Fitting an antibody to a Campylobacter XRE family regulator

A surface that mixes acidic side chains with aromatic rings poses a chemical problem: a binder must cover the rings without stranding charges away from water. The target here, an XRE family transcriptional regulator from Campylobacter, offers such a surface across helices and loops. All structures and binding outcomes below are computer predictions, not measurements.

Target sequence: MQSFKWQISKRLKQAMRERDIDNLTLVRRTDELYSRSHPGHDEDMRAEVYTVLDEYAPNVDIEIFDLVCKILDVKIELGKDA

Starting antibody Fv: VH: DVQLQESGPSLVKPSQTLSLTCSVTGDFDSDDDLSWIRKFPGNRLEYMGFVNDDGDAYYNPSLKSRISITRDTSKNQYYLDLNSVTTEDTATYYCANGGLGYWGQGTLVTVSA VL: DIVLTQSPATLSVTPGNSVSLSCRASQSIELLLHWYQQKSHESPRLLIKYAVKRLSGIPSRFSGSGSGTDFTLSINSVETEDFGMYFCQQSLPKIYTFGGGTKLEIK

Co-folded model of the target and the binder:
């Protein structure tokens, strides 16, 4: 069974294909949103976006992950016991 | 944990086909890609190509039509065939996953008359 | 074809000193540059992805920088276990390419 990170990265790339958004556009939009949420912050977070999309990268910045999901309109829901 | 292991002959004659097997055990998922890489004498690395989880293979253009990478999902094995070898194909051959995070130990193949 | 040129080919250093290894791409690959270490009789080990992201378990003395065409791997205070070959690799197209390597050796 593939890890949750692998599955999530695949789902995000599928959403990119559905919306016709390429990697560079996603990186740019995510960086723009991150910068708005962190006034005065000059850190370049572009590498973190690539990490979110990469099935082989086990670690991810959760804030960047959330922004990517919002840009791609991918909703993650926590399940409940039945 | 993933383990990859290359196997095959260590000596091949010029004009023959070099055939290697990569056996995969552990947490390696059949949905991952499998890559072949070789290291020449002098420490130069060349990415040879990969096969994806659908069985589609993609090759380095420098190898032209000499290369074939295939898989047998029932055996968790992947195969490299390199046709019409010359002494310039002498190298250590590695298999690795698609992300190149997990590598086999490598196997030295010498092409010599 | 994307060519990665590593320099210097050989770098001699006394343990405790710091070094920088260069990788230059023939065209922009933005952040799609990754660094590997290979010691004698071992398989390559991935150190850094996307120019700057150190993998879990890699010592903090390793760091990467750069984007576009110019990339650097820095090793602060080289230790004896660090000697060996270092390769950069690009992942812009799915058929990857590697740099020619830098040999890090004891001075």

Numbering runs sequentially along each chain. Initially, heavy-chain CDR-H1 meets target Gln2, Trp6 and Tyr56, while the light chain covers target Tyr50 and forms salt bridges to target Glu48 and Asp54. Each mutant is compared with the reference, the best design so far.

Problem: Does heavy-chain D29S + G101E with light-chain E30D + P93G help or hurt?

Solution: It hurts predicted binding greatly. In the reference, heavy-chain Asp29 hydrogen-bonds to target Gln2 and light-chain Glu30 rests against target Leu24; the other mutated positions make no lasting contact. The mutant cannot be placed reliably, so the cause is unresolved.

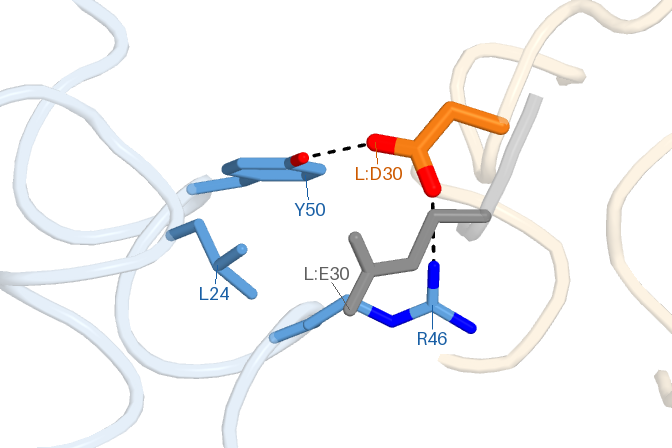
Light-chain E30D with target Leu24, Arg46 and Tyr50, showing the old side chain in gray, the new in orange and target residues in blue. These views use one predicted model apiece and draw its polar contacts as dashes; the text counts only contacts that most of the models share.

Problem: The claim is that light-chain S56Y binds better than the reference. Agree or disagree?

Solution: Disagree; predicted binding is about equal. Neither serine nor tyrosine at this CDR-L2 position holds on to the target, so the ring apparently adds nothing. The reference stands.

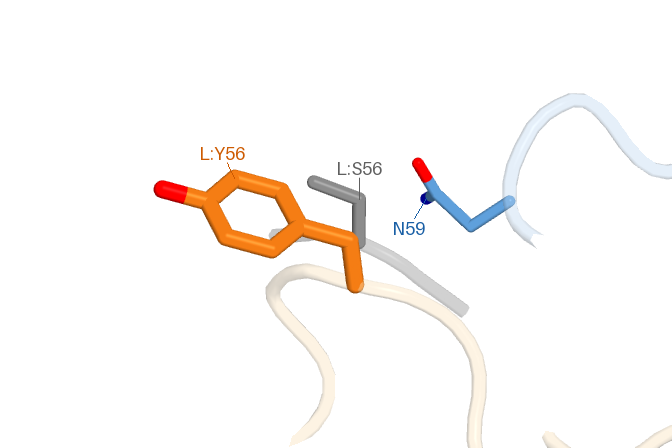
Light-chain S56Y with target Asn59.

Problem: Would heavy-chain D31W + G98A with light-chain K49I + K53S be worth keeping?

Solution: No, predicted binding declines sharply. The mutations remove the lysines paired with target Asp54 and Glu48 and put a bulky ring where heavy-chain Asp31 meets target Gln2 and Trp6. Lost charge pairing or crowding could be responsible, but no dependable pose emerges.

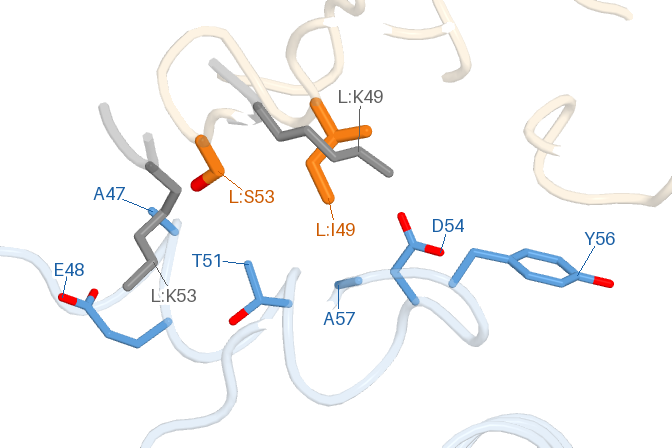
Light-chain K49I + K53S with target Ala47, Glu48, Thr51, Asp54, Tyr56 and Ala57.

Problem: What affinity change is expected for heavy-chain D32G + light-chain V52Y?

Solution: None to speak of is predicted. Heavy-chain Gly32 gives up contact with target Trp6 and Tyr56, but heavy-chain Asp33 takes over the hydrogen bond to Tyr56. Light-chain Tyr52, where valine only grazed target Ala47, hydrogen-bonds to target Asp44 and the nearby backbone. Gains and losses may cancel, and neither mutation is kept.

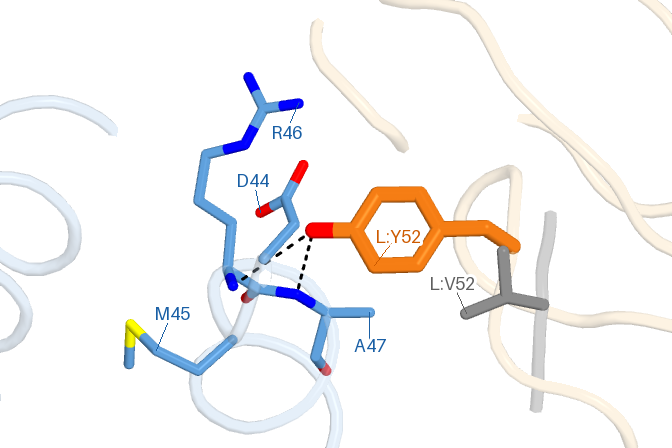
Light-chain V52Y with target Asp44, Met45, Arg46 and Ala47.

Problem: Does heavy-chain D29L + D31N + G99Y with light-chain Y50G help or hurt?

Solution: It hurts badly in the prediction. Glycine removes the CDR-L2 ring that lies against target Tyr50 and hydrogen-bonds to target Asp54, while the CDR-H1 mutations alter the contacts with target Gln2. With no trustworthy pose, blame cannot be assigned.

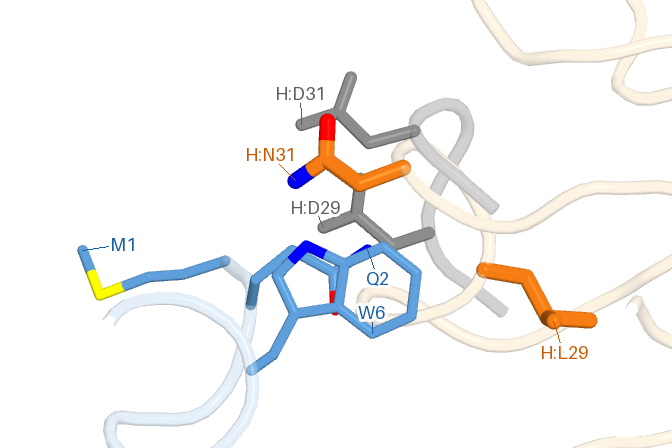
Heavy-chain D31N + D29L, overlaid on the reference pose, with target Met1, Gln2 and Trp6.

Problem: The claim is that heavy-chain Y102F with light-chain E30D + L32F + K49H binds better. Agree or disagree?

Solution: Agree, it is predicted to bind better, and it becomes the reference. In CDR-L1, the shorter Asp30 trades contact with target Leu24 for a salt bridge to target Arg46 and a hydrogen bond to target Tyr50, whose ring Phe32 now covers in place of leucine. Light-chain framework His49 touches target Ala57 instead of pairing with target Asp54. Heavy-chain Phe102 makes no lasting contact, and the hydrogen bond to target Tyr56 passes from heavy-chain Asp32 to Asp33. The new polar pairings plausibly help, but no mutation is isolated.

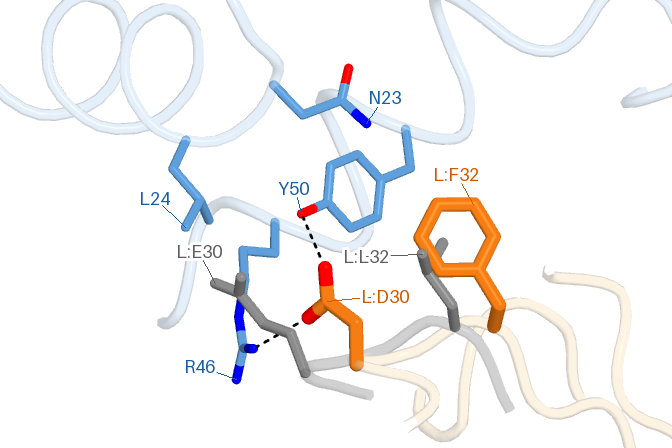
Light-chain E30D + L32F with target Asn23, Leu24, Arg46 and Tyr50.

Problem: Would light-chain F32V be worth keeping?

Solution: Not especially; predicted binding barely changes. Valine still touches target Tyr50, suggesting that an aromatic ring is not essential here. The hydrogen bond to target Tyr56 returns to heavy-chain Asp32. Light-chain Phe32 stays.

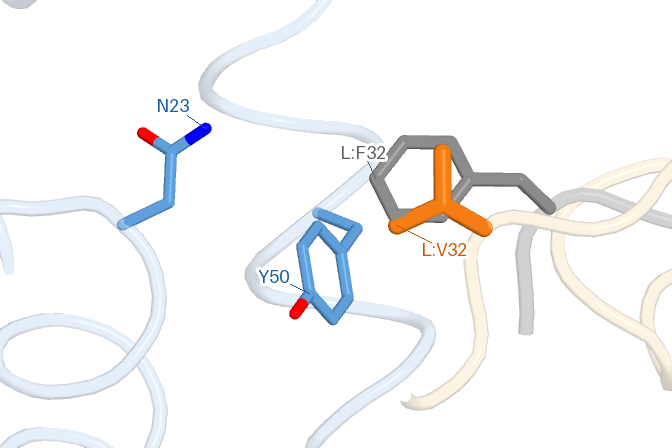
Light-chain F32V with target Asn23 and Tyr50.

Problem: What affinity change is expected for heavy-chain D33L + G98A with light-chain Y50L + Y96M?

Solution: A large predicted decrease. Leucine can replace neither the hydrogen bond from heavy-chain Asp33 to target Tyr56 nor that from light-chain Tyr50 to target Asp54. These losses may matter, though the mutant has no reliable placement to confirm it.

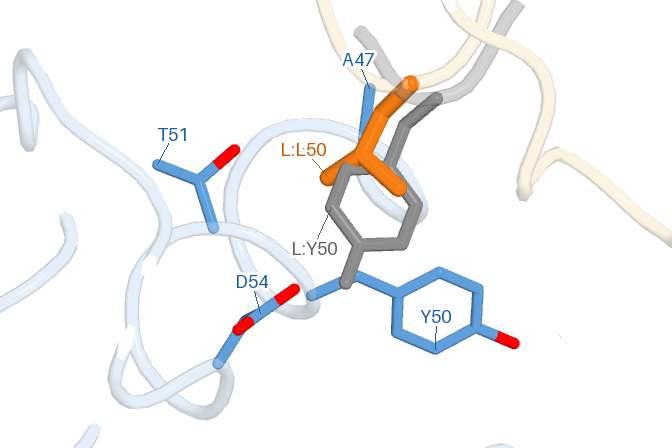
Light-chain Y50L with target Ala47, Tyr50, Thr51 and Asp54.

Problem: Does heavy-chain G101L + light-chain L55M help or hurt?

Solution: It helps predicted binding, and both mutations enter the reference. Leu101 in CDR-H3 reaches target Pro58, which glycine did not, giving the proline ring a nonpolar partner. Light-chain position 55 has no lasting contact before or after. Leucine is the likelier contributor, though it is not tested alone.

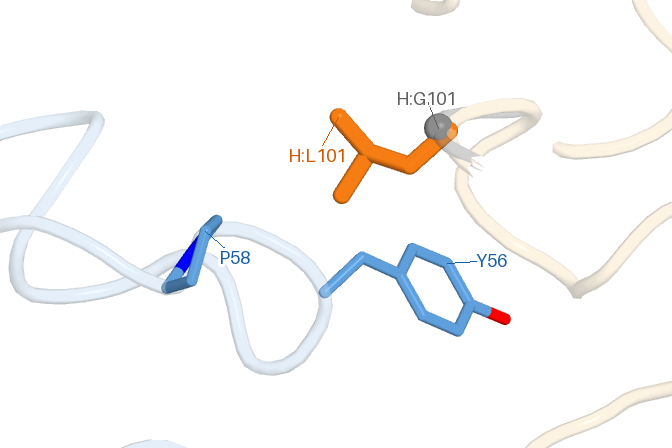
Heavy-chain G101L with target Tyr56 and Pro58.

Problem: The claim is that heavy-chain D33V + light-chain K53V binds better. Agree or disagree?

Solution: Disagree; it is predicted to bind far worse. Heavy-chain Val33 cannot hydrogen-bond to target Tyr56, although neighboring Asp32 steps in. Light-chain Val53 loses lysine's salt bridge to target Glu48 and hydrogen bond to target Thr51. Heavy-chain Leu101 also leaves target Pro58. Short nonpolar side chains seem poorly suited to one or both mutated positions.

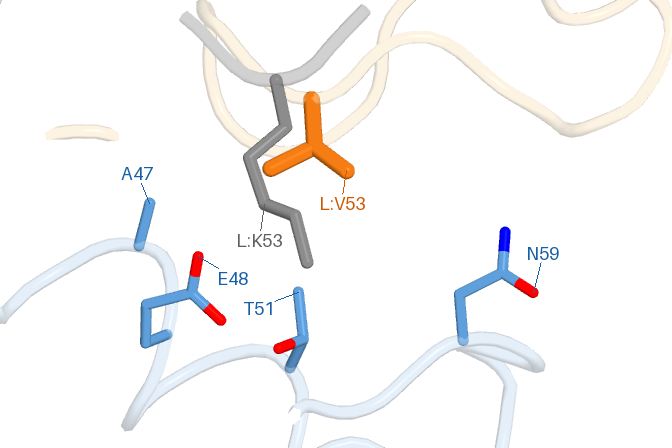
Light-chain K53V with target Ala47, Glu48, Thr51 and Asn59.

Problem: Would light-chain F32L be worth keeping?

Solution: No, predicted binding declines steeply. Leucine loses phenylalanine's contact with target Tyr50, and heavy-chain Asp33 yields target Tyr56 to its neighbor Asp32. Size alone cannot explain this, since the smaller valine was tolerated and leucine reached target Tyr50 in the starting design. Keeping that contact may depend on the surrounding residues.

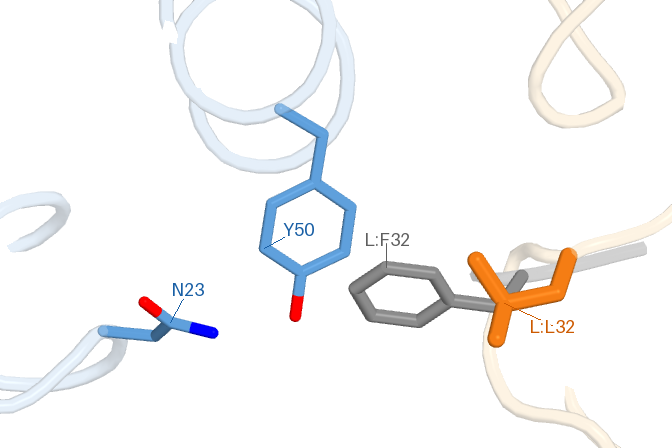
Light-chain F32L with target Asn23 and Tyr50.

Problem: What affinity change is expected for heavy-chain D32I?

Solution: A predicted increase, making this the reference. Aspartate lay against target Trp6 and Tyr56, whereas isoleucine only brushes target Gln2. Heavy-chain Asp53 in CDR-H2 now meets target Gln2 and Trp6. Isoleucine's own contacts do not explain the gain; it may come from local rearrangement or from removing a charge beside aromatic rings.

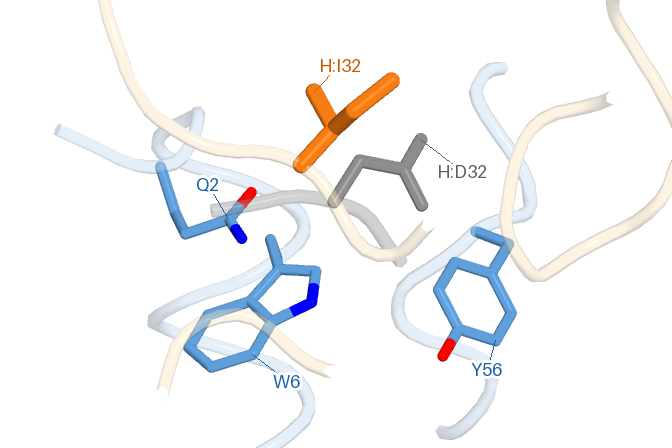
Heavy-chain D32I with target Gln2, Trp6 and Tyr56.

Problem: Does light-chain L31E help or hurt?

Solution: It hurts predicted binding severely, leaving no dependable pose. Leucine in CDR-L1 nestles against target Arg46, Ala47 and Tyr50. Despite the nearby arginine, this spot seems to favor a nonpolar side chain, perhaps because covering a carboxylate strips it of water.

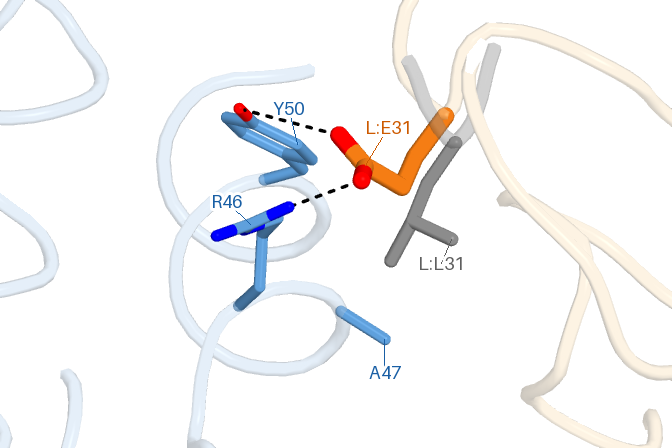
Light-chain L31E with target Arg46, Ala47 and Tyr50.

Problem: The claim is that heavy-chain I32D + L101E with light-chain F32L + H49K binds better. Agree or disagree?

Solution: Disagree; predicted binding is much worse. The pose shifts, and heavy-chain Glu101 sits near the like charge of target Asp54, where leucine had met target Pro58. Heavy-chain Asp33 loses target Tyr56. Light-chain Lys49 regains its salt bridge to target Asp54 and light-chain Leu32 touches target Tyr50, without rescuing the mutant. Repulsion may contribute, but so may undoing D32I.

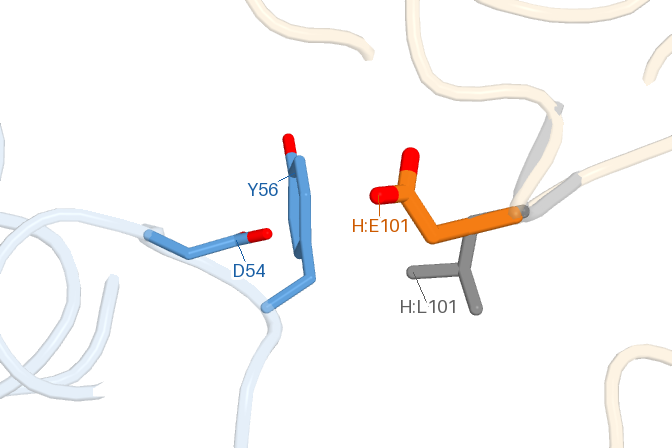
Heavy-chain L101E with target Asp54 and Tyr56, the reference overlaid on the mutant's pose.

Problem: Would heavy-chain D33Y + L101F with light-chain D30N + Y50F be worth keeping?

Solution: No, predicted binding falls greatly. The antibody adopts a different pose, with heavy-chain Tyr33 around target Met16 to Asp22 and light-chain Phe50 against target Arg29 and Ile71. The mutations remove groups that bonded to target Tyr56, Arg46 and Asp54, which may have anchored the original pose.

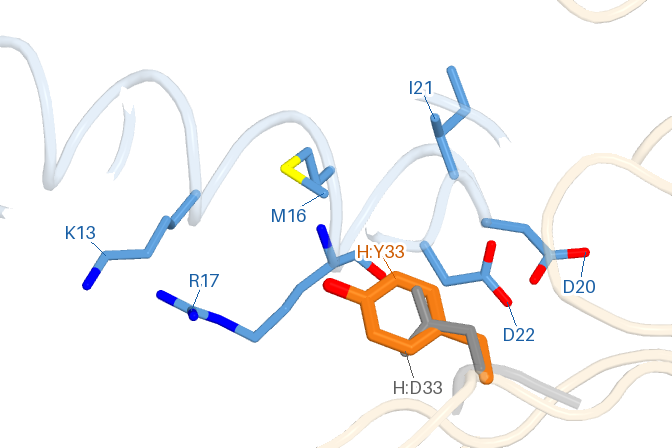
Heavy-chain D33Y with target Lys13, Met16, Arg17, Asp20, Ile21 and Asp22, the reference overlaid on the mutant's pose.

Problem: What affinity change is expected for heavy-chain D53E + light-chain L31E?

Solution: A large predicted decrease. Heavy-chain Glu53 only skims target Gln2 and Trp6, which aspartate contacted well. Light-chain Glu31 still touches target Arg46 and Tyr50, but loses Ala47 and approaches target Asp44, suggesting repulsion. Since L31E is damaging alone, the effect of D53E is uncertain.

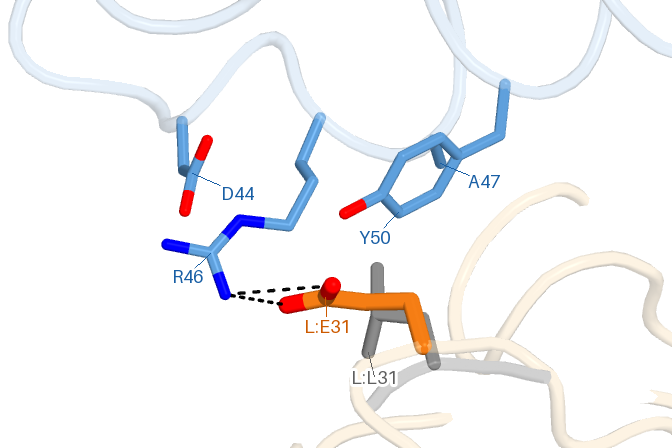
Light-chain L31E with target Asp44, Arg46, Ala47 and Tyr50.

The best design carries heavy-chain D32I + G101L + Y102F and light-chain E30D + L32F + K49H + L55M. It is predicted to bind far better than the start, with a confidently modelled interface.

Final sequence: VH: DVQLQESGPSLVKPSQTLSLTCSVTGDFDSDIDLSWIRKFPGNRLEYMGFVNDDGDAYYNPSLKSRISITRDTSKNQYYLDLNSVTTEDTATYYCANGGLLFWGQGTLVTVSA VL: DIVLTQSPATLSVTPGNSVSLSCRASQSIDLFLHWYQQKSHESPRLLIHYAVKRMSGIPSRFSGSGSGTDFTLSINSVETEDFGMYFCQQSLPKIYTFGGGTKLEIK

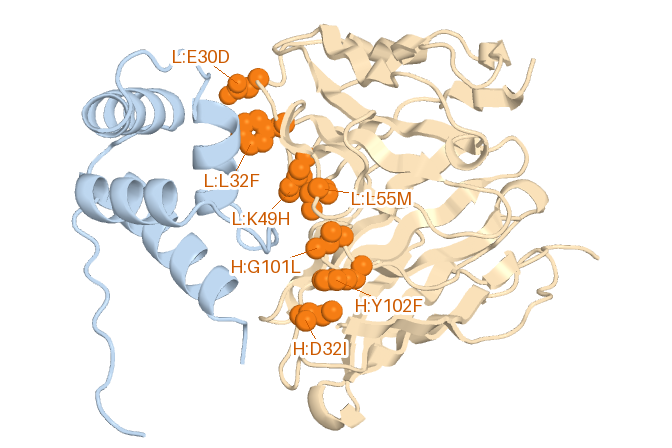
The final complex, with the target pale blue, the binder pale orange and side chains that differ from the start as orange spheres.

On the light chain, the predictions favor nonpolar cover for target Tyr50 from Leu31 and Phe32, with valine tolerated at 32. Polar partners surround that cover: light-chain Asp30 for target Arg46 and Tyr50, light-chain Tyr50 for target Asp54, and light-chain Lys53 for target Glu48. On the heavy chain, they favor Asp33 accepting a hydrogen bond from target Tyr56, isoleucine over aspartate at 32, and nonpolar Leu101 against target Pro58, with Ser30, Asp31 and Asp53 holding the target's N-terminal end. Several of these preferences rest on combined mutations.

The predictions disfavor glutamate at light-chain 31 and, in the improved interface, leucine at light-chain 32. Less certainly, they argue against placing an acid near target Asp54 or stripping the polar groups from heavy-chain 33 and light-chain 50 and 53.